The binder covered a surface of the acyl-coenzyme A thioesterase PaaI from Reichenbachiella that combined a largely hydrophobic helical patch, neighbouring strands, and loops carrying several lysines. The binder itself was a helical miniprotein of 86 residues. All structures and binding outcomes reported here came from computation, and none was measured.

Target sequence: MNNTPRLSFTDRQRKFSRQFTSSWKLRLFLIAKLPMGWLSGMKVIEINEDQAVTTVKHRWLNQNPFGSMYFAVQGMAAELSTGVLALTATQGVKPKILTIIVENKAEFLKQAKERIYFTCADAQKMLAGVEQAKKSTESVTVSARVEGKTKSGTLVSVFHFSWNFKRLD

Starting binder sequence: MDEEEIEEFVDLVIEMVQAADEGDEERAMELLQEIRKNFPYDAQTRFDVISNAMALYFDEDLKDDPEEIKKLLIEAVKYIEEINNQ

Predicted complex (target, then binder):
């Protein structure tokens, strides 16, 4: 047995996570960062104690002249898959926990010429990171990995994001 | 930014999140443009603050305590500024 038992979402975390699958509120939130033409095909389709999955549709407005989805579009959908997990992990926690992204890295392996699914399977790391942050005035940084894949499973991109959790007193 | 400027920024961010929650997309966009015009933060900093504002706004422990939301978000802005200056 490892010394870190599996964490479950609380009822508050589960309720909060469902707000991200409501497309209209999430889209309004992301307006601050993305052009409107890139947002209409971007969705959060899964959030649970294991992973989050976001998806982005290949569209006329989000592709380069050769028909490949812009890297920035992929990056935003990938970041969102980690961000929904990080924000969910902070819900209902006392003391309140601030979270910010402090590092990112991307690898583009193949052209994205269709809908891409971005999976972050590090939900347990986010939950554990918040539990650590509750116990200290020093912040905790969690690194998350995201795989961008086609529906058939072809890997087109990989992202790494580091999230910092800070206890608010 | 000084404390008064941070407070003004936070008031606009909270109002923008509220407008988005109410489905008033036009008002949320107007508030975002006002924030961009009047405060020197870059896009990533604004996103970090807005993300945490959403987390606090939707927190059931804070739902009836708008002054606590504002207080905590001011602390968050100060931390984000500190991190960005290091």

Each variant was made from, and compared with, the working design, meaning the best one obtained up to that point. All replacements were in the binder.

## Variant 1: N52→Q and M54→V

In helix 3, N52 lay against target L98 and hydrogen-bonded to the backbone of target T99, while M54 rested on target F29. The predicted effect of replacing both was strongly negative, and the variant was dropped. Q52 still touched L98 but lost the hydrogen bond, and V54 contacted target L28 and F29. The longer amide may have fitted the backbone poorly, although valine could also have contributed.

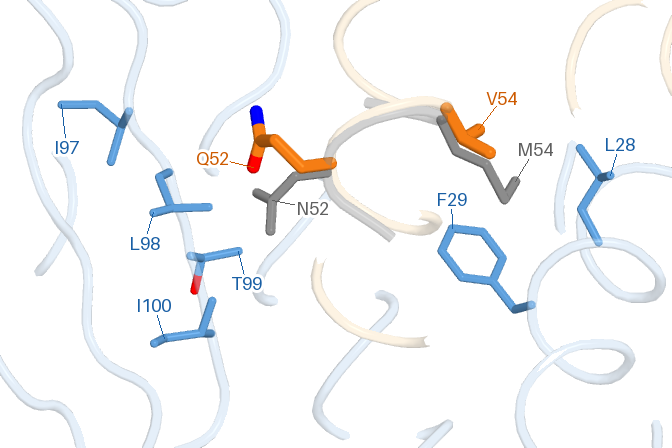
N52→Q and M54→V near target L28, F29, L98 and T99, with old side chains in gray, new ones in orange and target residues in blue. Dashes in these pictures mark polar contacts in a single prediction; the text follows the consensus of the predictions, so the two can differ.

## Variant 2: L32→Y and D48→H

L32 in helix 2 touched target I31 and A32, and D48 in helix 3 touched target I100. The pair had a positive predicted effect and entered the working design. Y32 kept the leucine's partners, whereas H48 added packing against target I101 and a hydrogen bond to its backbone. Histidine plausibly suited this hydrophobic strand better than a carboxylate did, but neither replacement was tested alone.

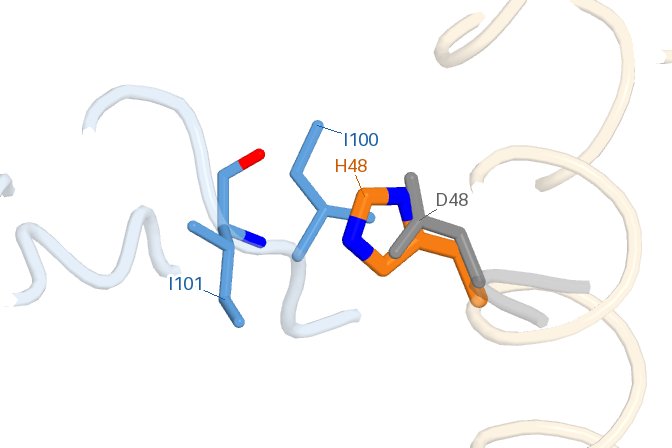
D48→H beside target I100 and I101.

## Variant 3: K71→R

K71 in helix 4 only grazed target D169. With arginine, the predicted effect was positive, and the replacement was retained. R71 hydrogen-bonded to the backbone of D169, and binder M29 gained contact with target L34. The longer reach and additional donors of arginine probably helped it engage the end of the target chain.

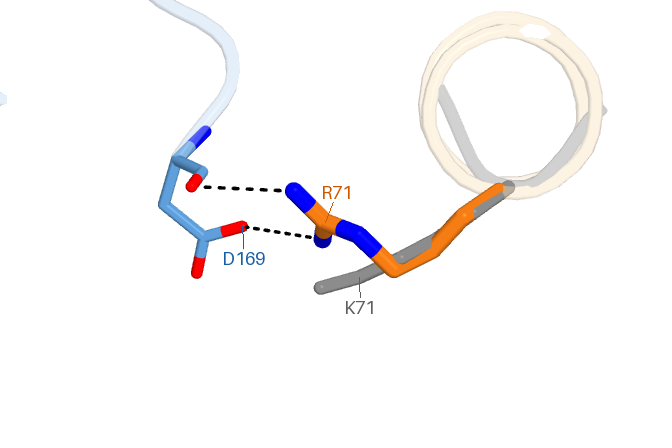
K71→R beside target D169.

## Variant 4: N52→K and E75→W

N52 held its bond to the target T99 backbone. E75 in helix 4 touched target L168 and bonded to the backbone of target D169, close to that residue's negative charge. The predicted effect was large and negative, so neither replacement was kept. The complex could not be modelled reliably, leaving the new contacts unknown. A charge beside the hydrophobic strand or the bulk of tryptophan might have been responsible.

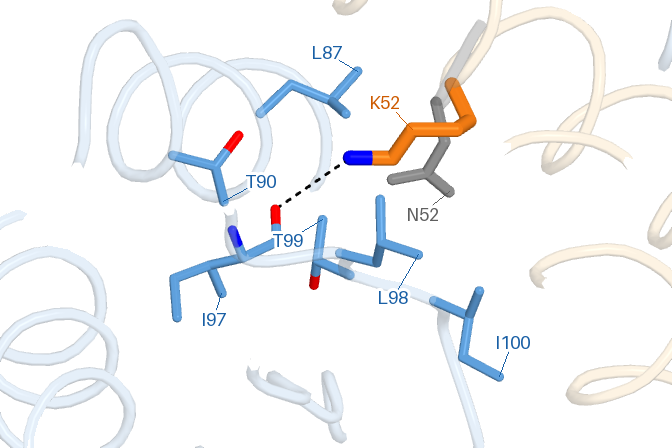
N52→K among target L87, T90 and I97 to I100.

## Variant 5: S51→A and E60→D

S51 in helix 3 sat against target F29 and L87, and loop residue E60 formed a salt bridge with target K15. The predicted effect was neutral, leaving the working design unchanged. A51 and D60 preserved these interactions, although binder M16 and M29 lost some packing. Neither the serine hydroxyl nor the full length of glutamate appeared necessary.

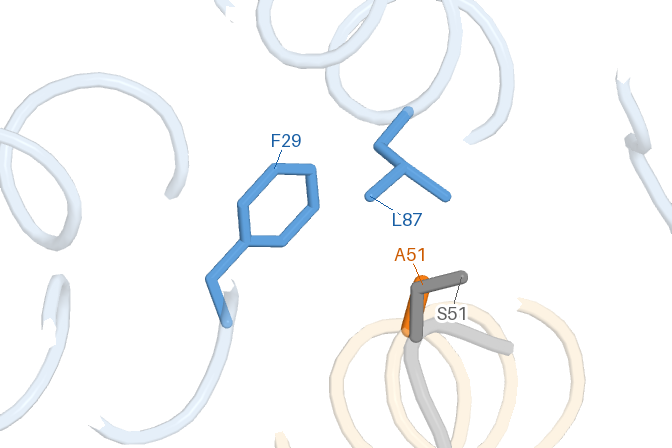
S51→A beside target F29 and L87.

## Variant 6: F47→H and E75→Q

F47 in helix 3 contacted target F29, A32 and K33, while E75 still lay near the like charge of target D169. Together the replacements gave a positive predicted effect, and both were carried forward. H47 gave up A32 but stayed against F29 and K33 and added a hydrogen bond to the F29 backbone. Q75 kept the bond to the D169 backbone without the charge. The gain could have come from the added bond, relief of repulsion, or both.

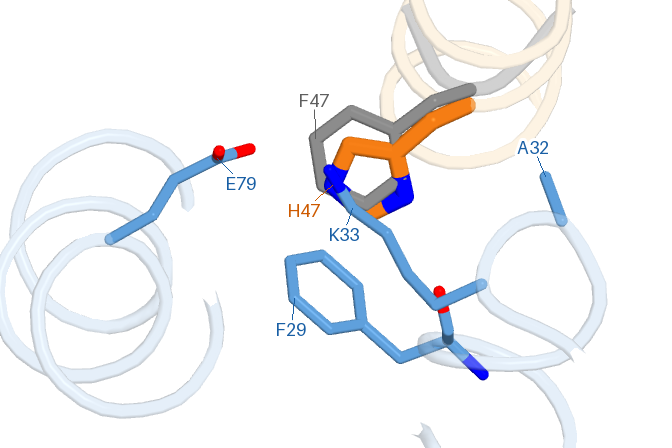
F47→H among target F29, A32, K33 and E79.

## Variant 7: D21→T

D21 in helix 1 lay against target W24. Threonine had no appreciable predicted effect and was not adopted. It touched the same tryptophan, suggesting that this contact did not depend on charge.

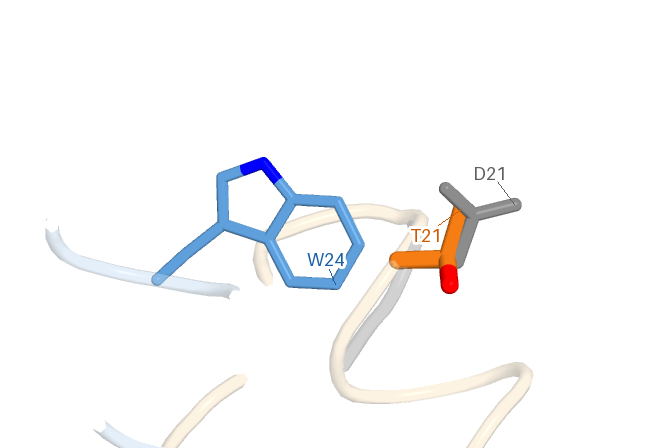
D21→T beside target W24.

## Variant 8: D59→R

D59, in the loop after helix 3, formed a salt bridge with target K96. Reversing its charge had a strongly negative predicted effect, and aspartate stayed. R59 bonded to the backbones of target T90 and V93 but placed a positive charge beside K96. Binder D61 also lost its salt bridge with target R12 and its contact with K94, and binder F58 left target F16. Repulsion probably disturbed the loop more than the new bonds could offset.

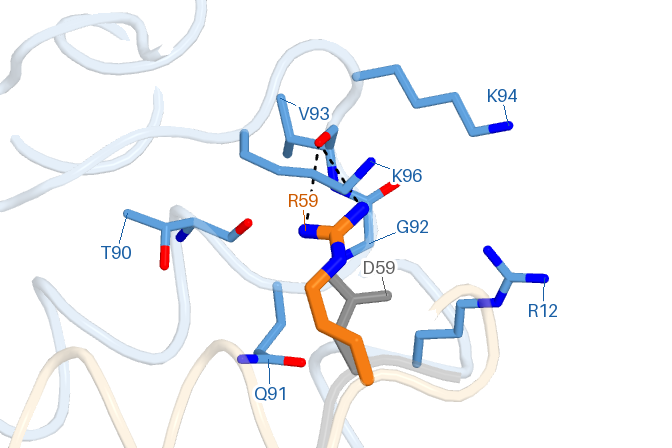
D59→R near target R12, T90, V93, K94 and K96.

## Variant 9: M29→R and Y79→H

M29 in helix 2 nestled against target I31, L34 and W38. Y79 in helix 4 lay on target L98 and K166 and hydrogen-bonded to target N164. The predicted effect was negative, and the pair was discarded. R29 exchanged its partners for target M36, while H79 kept its packing but lost the bond. Binder contacts with target W24 and E79 were also lost. A charge at a hydrophobic patch and a ring too short to reach N164 were both plausible causes.

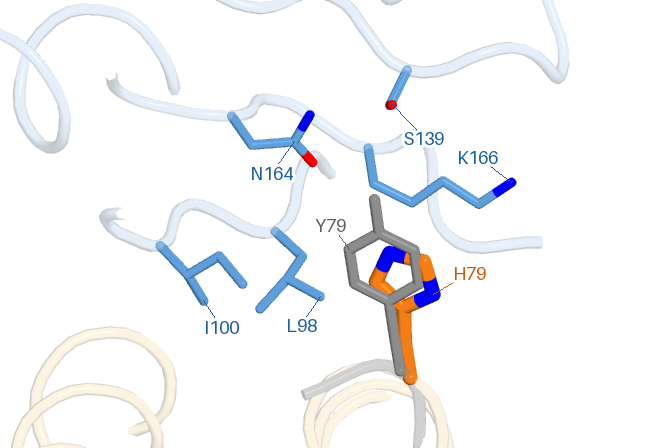
Y79→H near target L98, N164 and K166.

## Variant 10: H48→N and I80→V

H48 touched target I100 and I101 and bonded to the I101 backbone, and I80 in helix 4 covered target L98 and I100. These smaller side chains were negative in predicted effect and were not retained. N48 kept the hydrogen bond but no longer packed against I101, and V80 lost L98. Reduced coverage of the strand was a likely explanation, although the two contributions could not be separated.

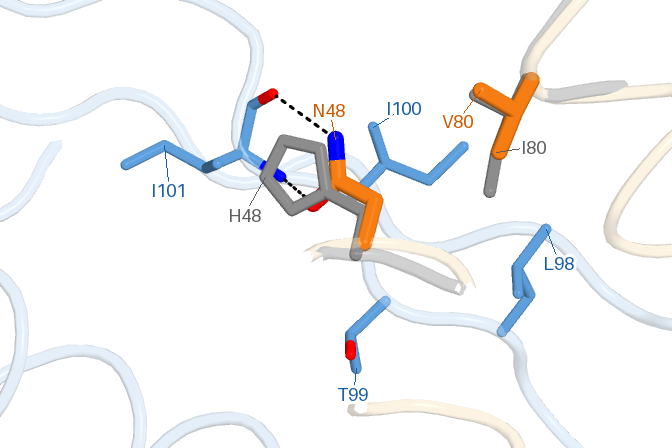
H48→N and I80→V along target L98 to I101.

## Variant 11: S51→M and L72→F

S51 touched target F29 and L87, and L72 in helix 4 touched target K96 and L168. Enlarging both produced essentially no predicted effect, so the working design stood. The original partners were preserved and M51 also reached target W163, while binder L56 lost contact with K96. The extra bulk was apparently accommodated without benefit.

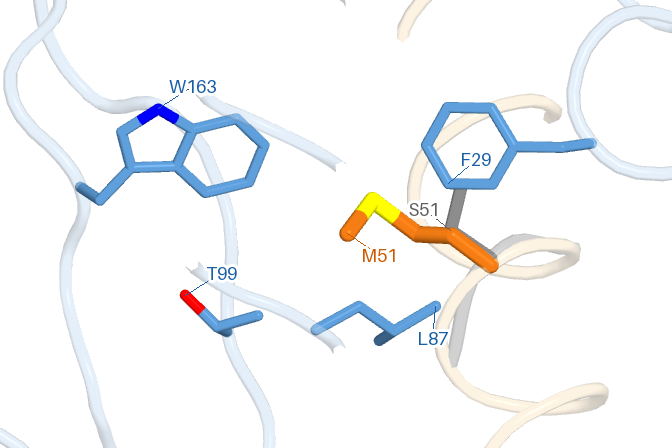
S51→M near target F29, L87 and W163.

## Variant 12: A76→G

A76 in helix 4 rested on target L98. Removing its methyl group was neutral in predicted effect, and alanine was kept. G76 made only marginal contact with target L98 and L168, implying that the methyl contributed little.

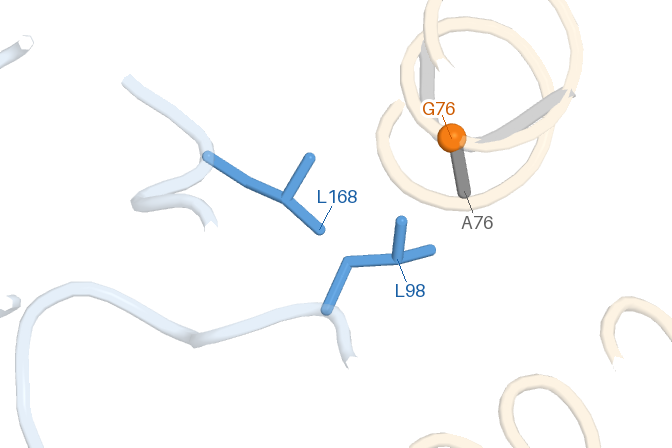
A76→G near target L98 and L168.

## Variant 13: M16→I

M16 in helix 1 contacted target I31. The predicted effect of isoleucine was negligible, and it was not taken forward. I16 merely brushed target L28 and I31, so close packing from this position seemed dispensable.

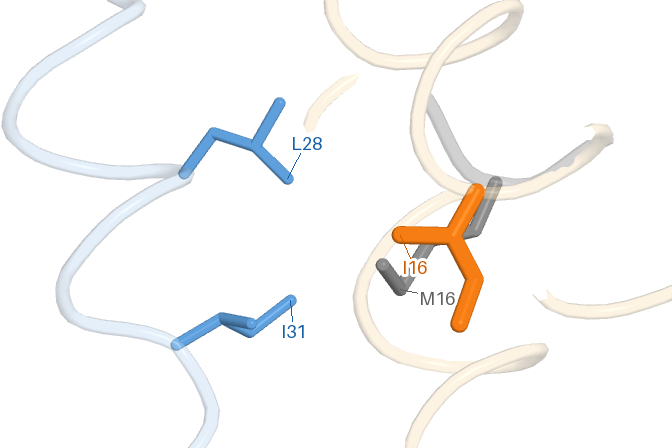
M16→I near target L28 and I31.

## Variant 14: Q75→M and A76→E

Q75 bonded to the backbone of target D169, and A76 lay on target L98. A large negative predicted effect followed, and the variant was rejected. M75 traded the bond for packing on target L168, and E76 placed a carboxylate against L98. Contacts shifted elsewhere too, with binder Q44 losing its bond to target K33. An acid against the hydrophobic strand was plausibly costly, but the lost bond at position 75 may also have mattered.

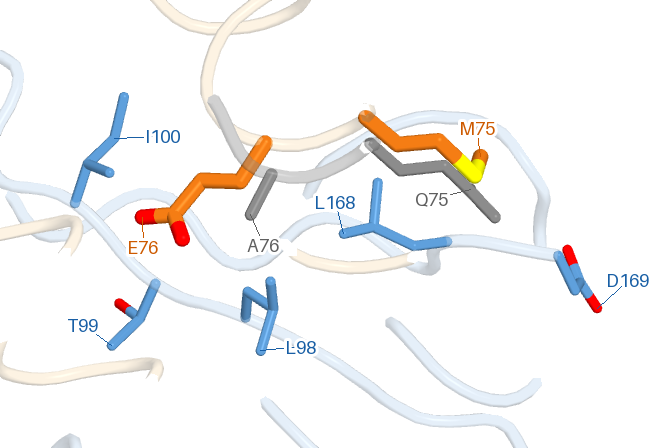
Q75→M and A76→E near target L98, L168 and D169.

## Variant 15: M16→I and L56→Y

M16 touched target I31, and L56 in helix 3 touched target K96. The combination had little predicted effect either way and was set aside. I16 again made only glancing contacts, while Y56 exchanged packing on K96 for a hydrogen bond to the backbone of target I97. Since M16→I alone had been neutral, the tyrosine appeared to be an even trade.

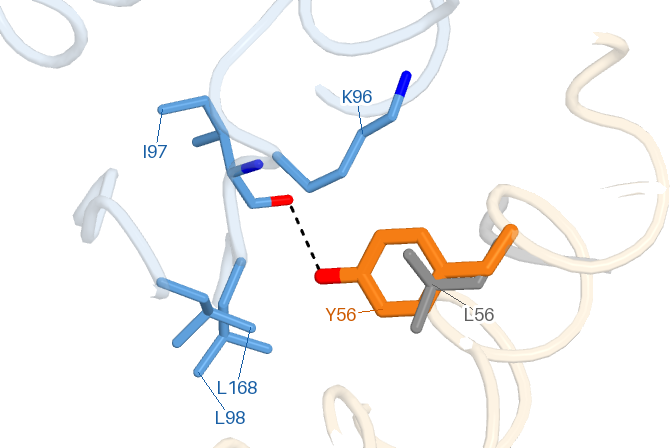
L56→Y near target K96, I97, L98 and L168.

## Variant 16: A28→P

A28 in helix 2 scarcely reached target I31. Proline gave a neutral predicted effect and did not enter the working design. P28 remained at the fringe of target L28 and I31, while binder M16 gained contact with target L28 and binder E25 lost its salt bridge with target R27. The position's proximity to the start of the helix may have made proline tolerable.

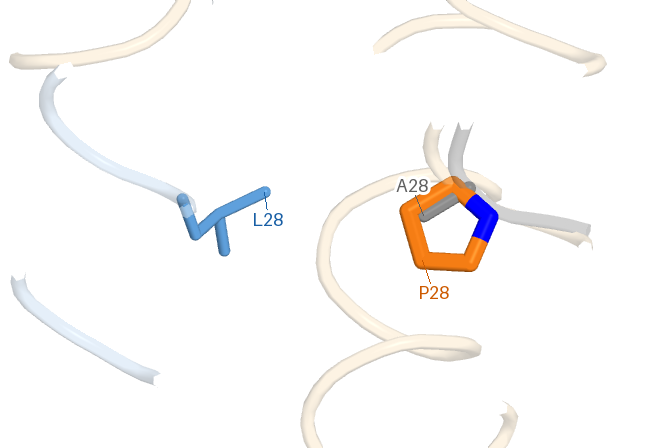
A28→P near target L28.

## Variant 17: Q75→N

Q75 supplied a hydrogen bond to the backbone of target D169. Shortening it had no clear predicted effect, and glutamine remained. N75 bonded to the backbone of target L168 instead, and binder R71 lost its bond to D169. Either amide seemed able to find a backbone partner here.

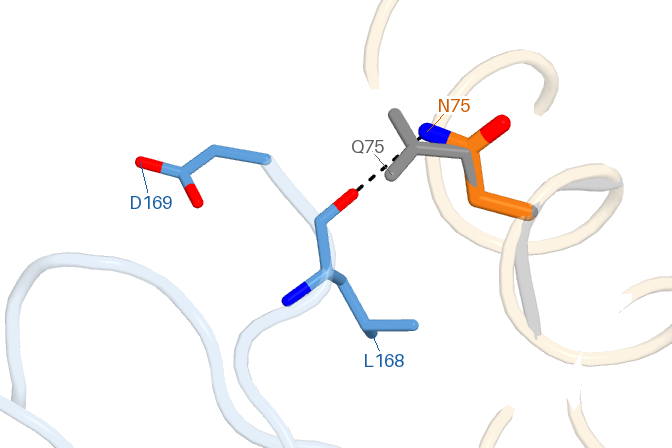
Q75→N beside target L168 and D169.

## The resulting design

The best design overall was variant 6, which carried L32→Y, F47→H, D48→H, K71→R and E75→Q. Its interface was modelled with confidence, and its predicted binding was far better than that of the starting design.

Final binder sequence: MDEEEIEEFVDLVIEMVQAADEGDEERAMELYQEIRKNFPYDAQTRHHVISNAMALYFDEDLKDDPEEIKRLLIQAVKYIEEINNQ

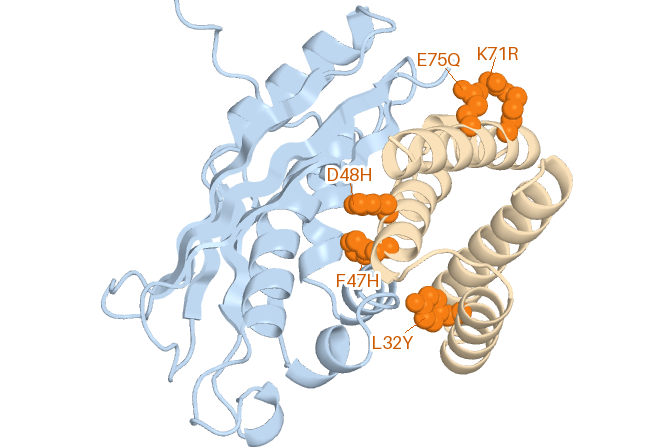
The final complex, with the target in pale blue, the binder in pale orange and side chains that differ from the start as orange spheres.

## What the predictions favored

Along the target strand from L98 to I101, the predictions favored side chains that combined packing with hydrogen bonds: binder H48 and N52 to the strand's backbone, and Y79 to neighbouring target N164, with I80 adding hydrophobic cover. On the target's helical patch and adjoining loop, they favored designs with hydrophobic M29 and M54, aromatic Y32, and H47 bonded to the F29 backbone. Most of these preferences were inferred from paired replacements.

The clearest evidence came from single replacements. Binder position 59 favored an acid facing target K96, within an acidic loop that also engaged target R12 and K15. Position 71 favored arginine over lysine near target D169, and an uncharged amide appeared to suit position 75. Positions 16, 21, 28, 51, 56, 60 and 72 tolerated the replacements tried, as position 76 did glycine, without predicted gain.

The predictions argued against a positive charge beside target K96 and, less directly, against new charges on hydrophobic surfaces, replacing N52, and shrinking the side chains that covered the strand.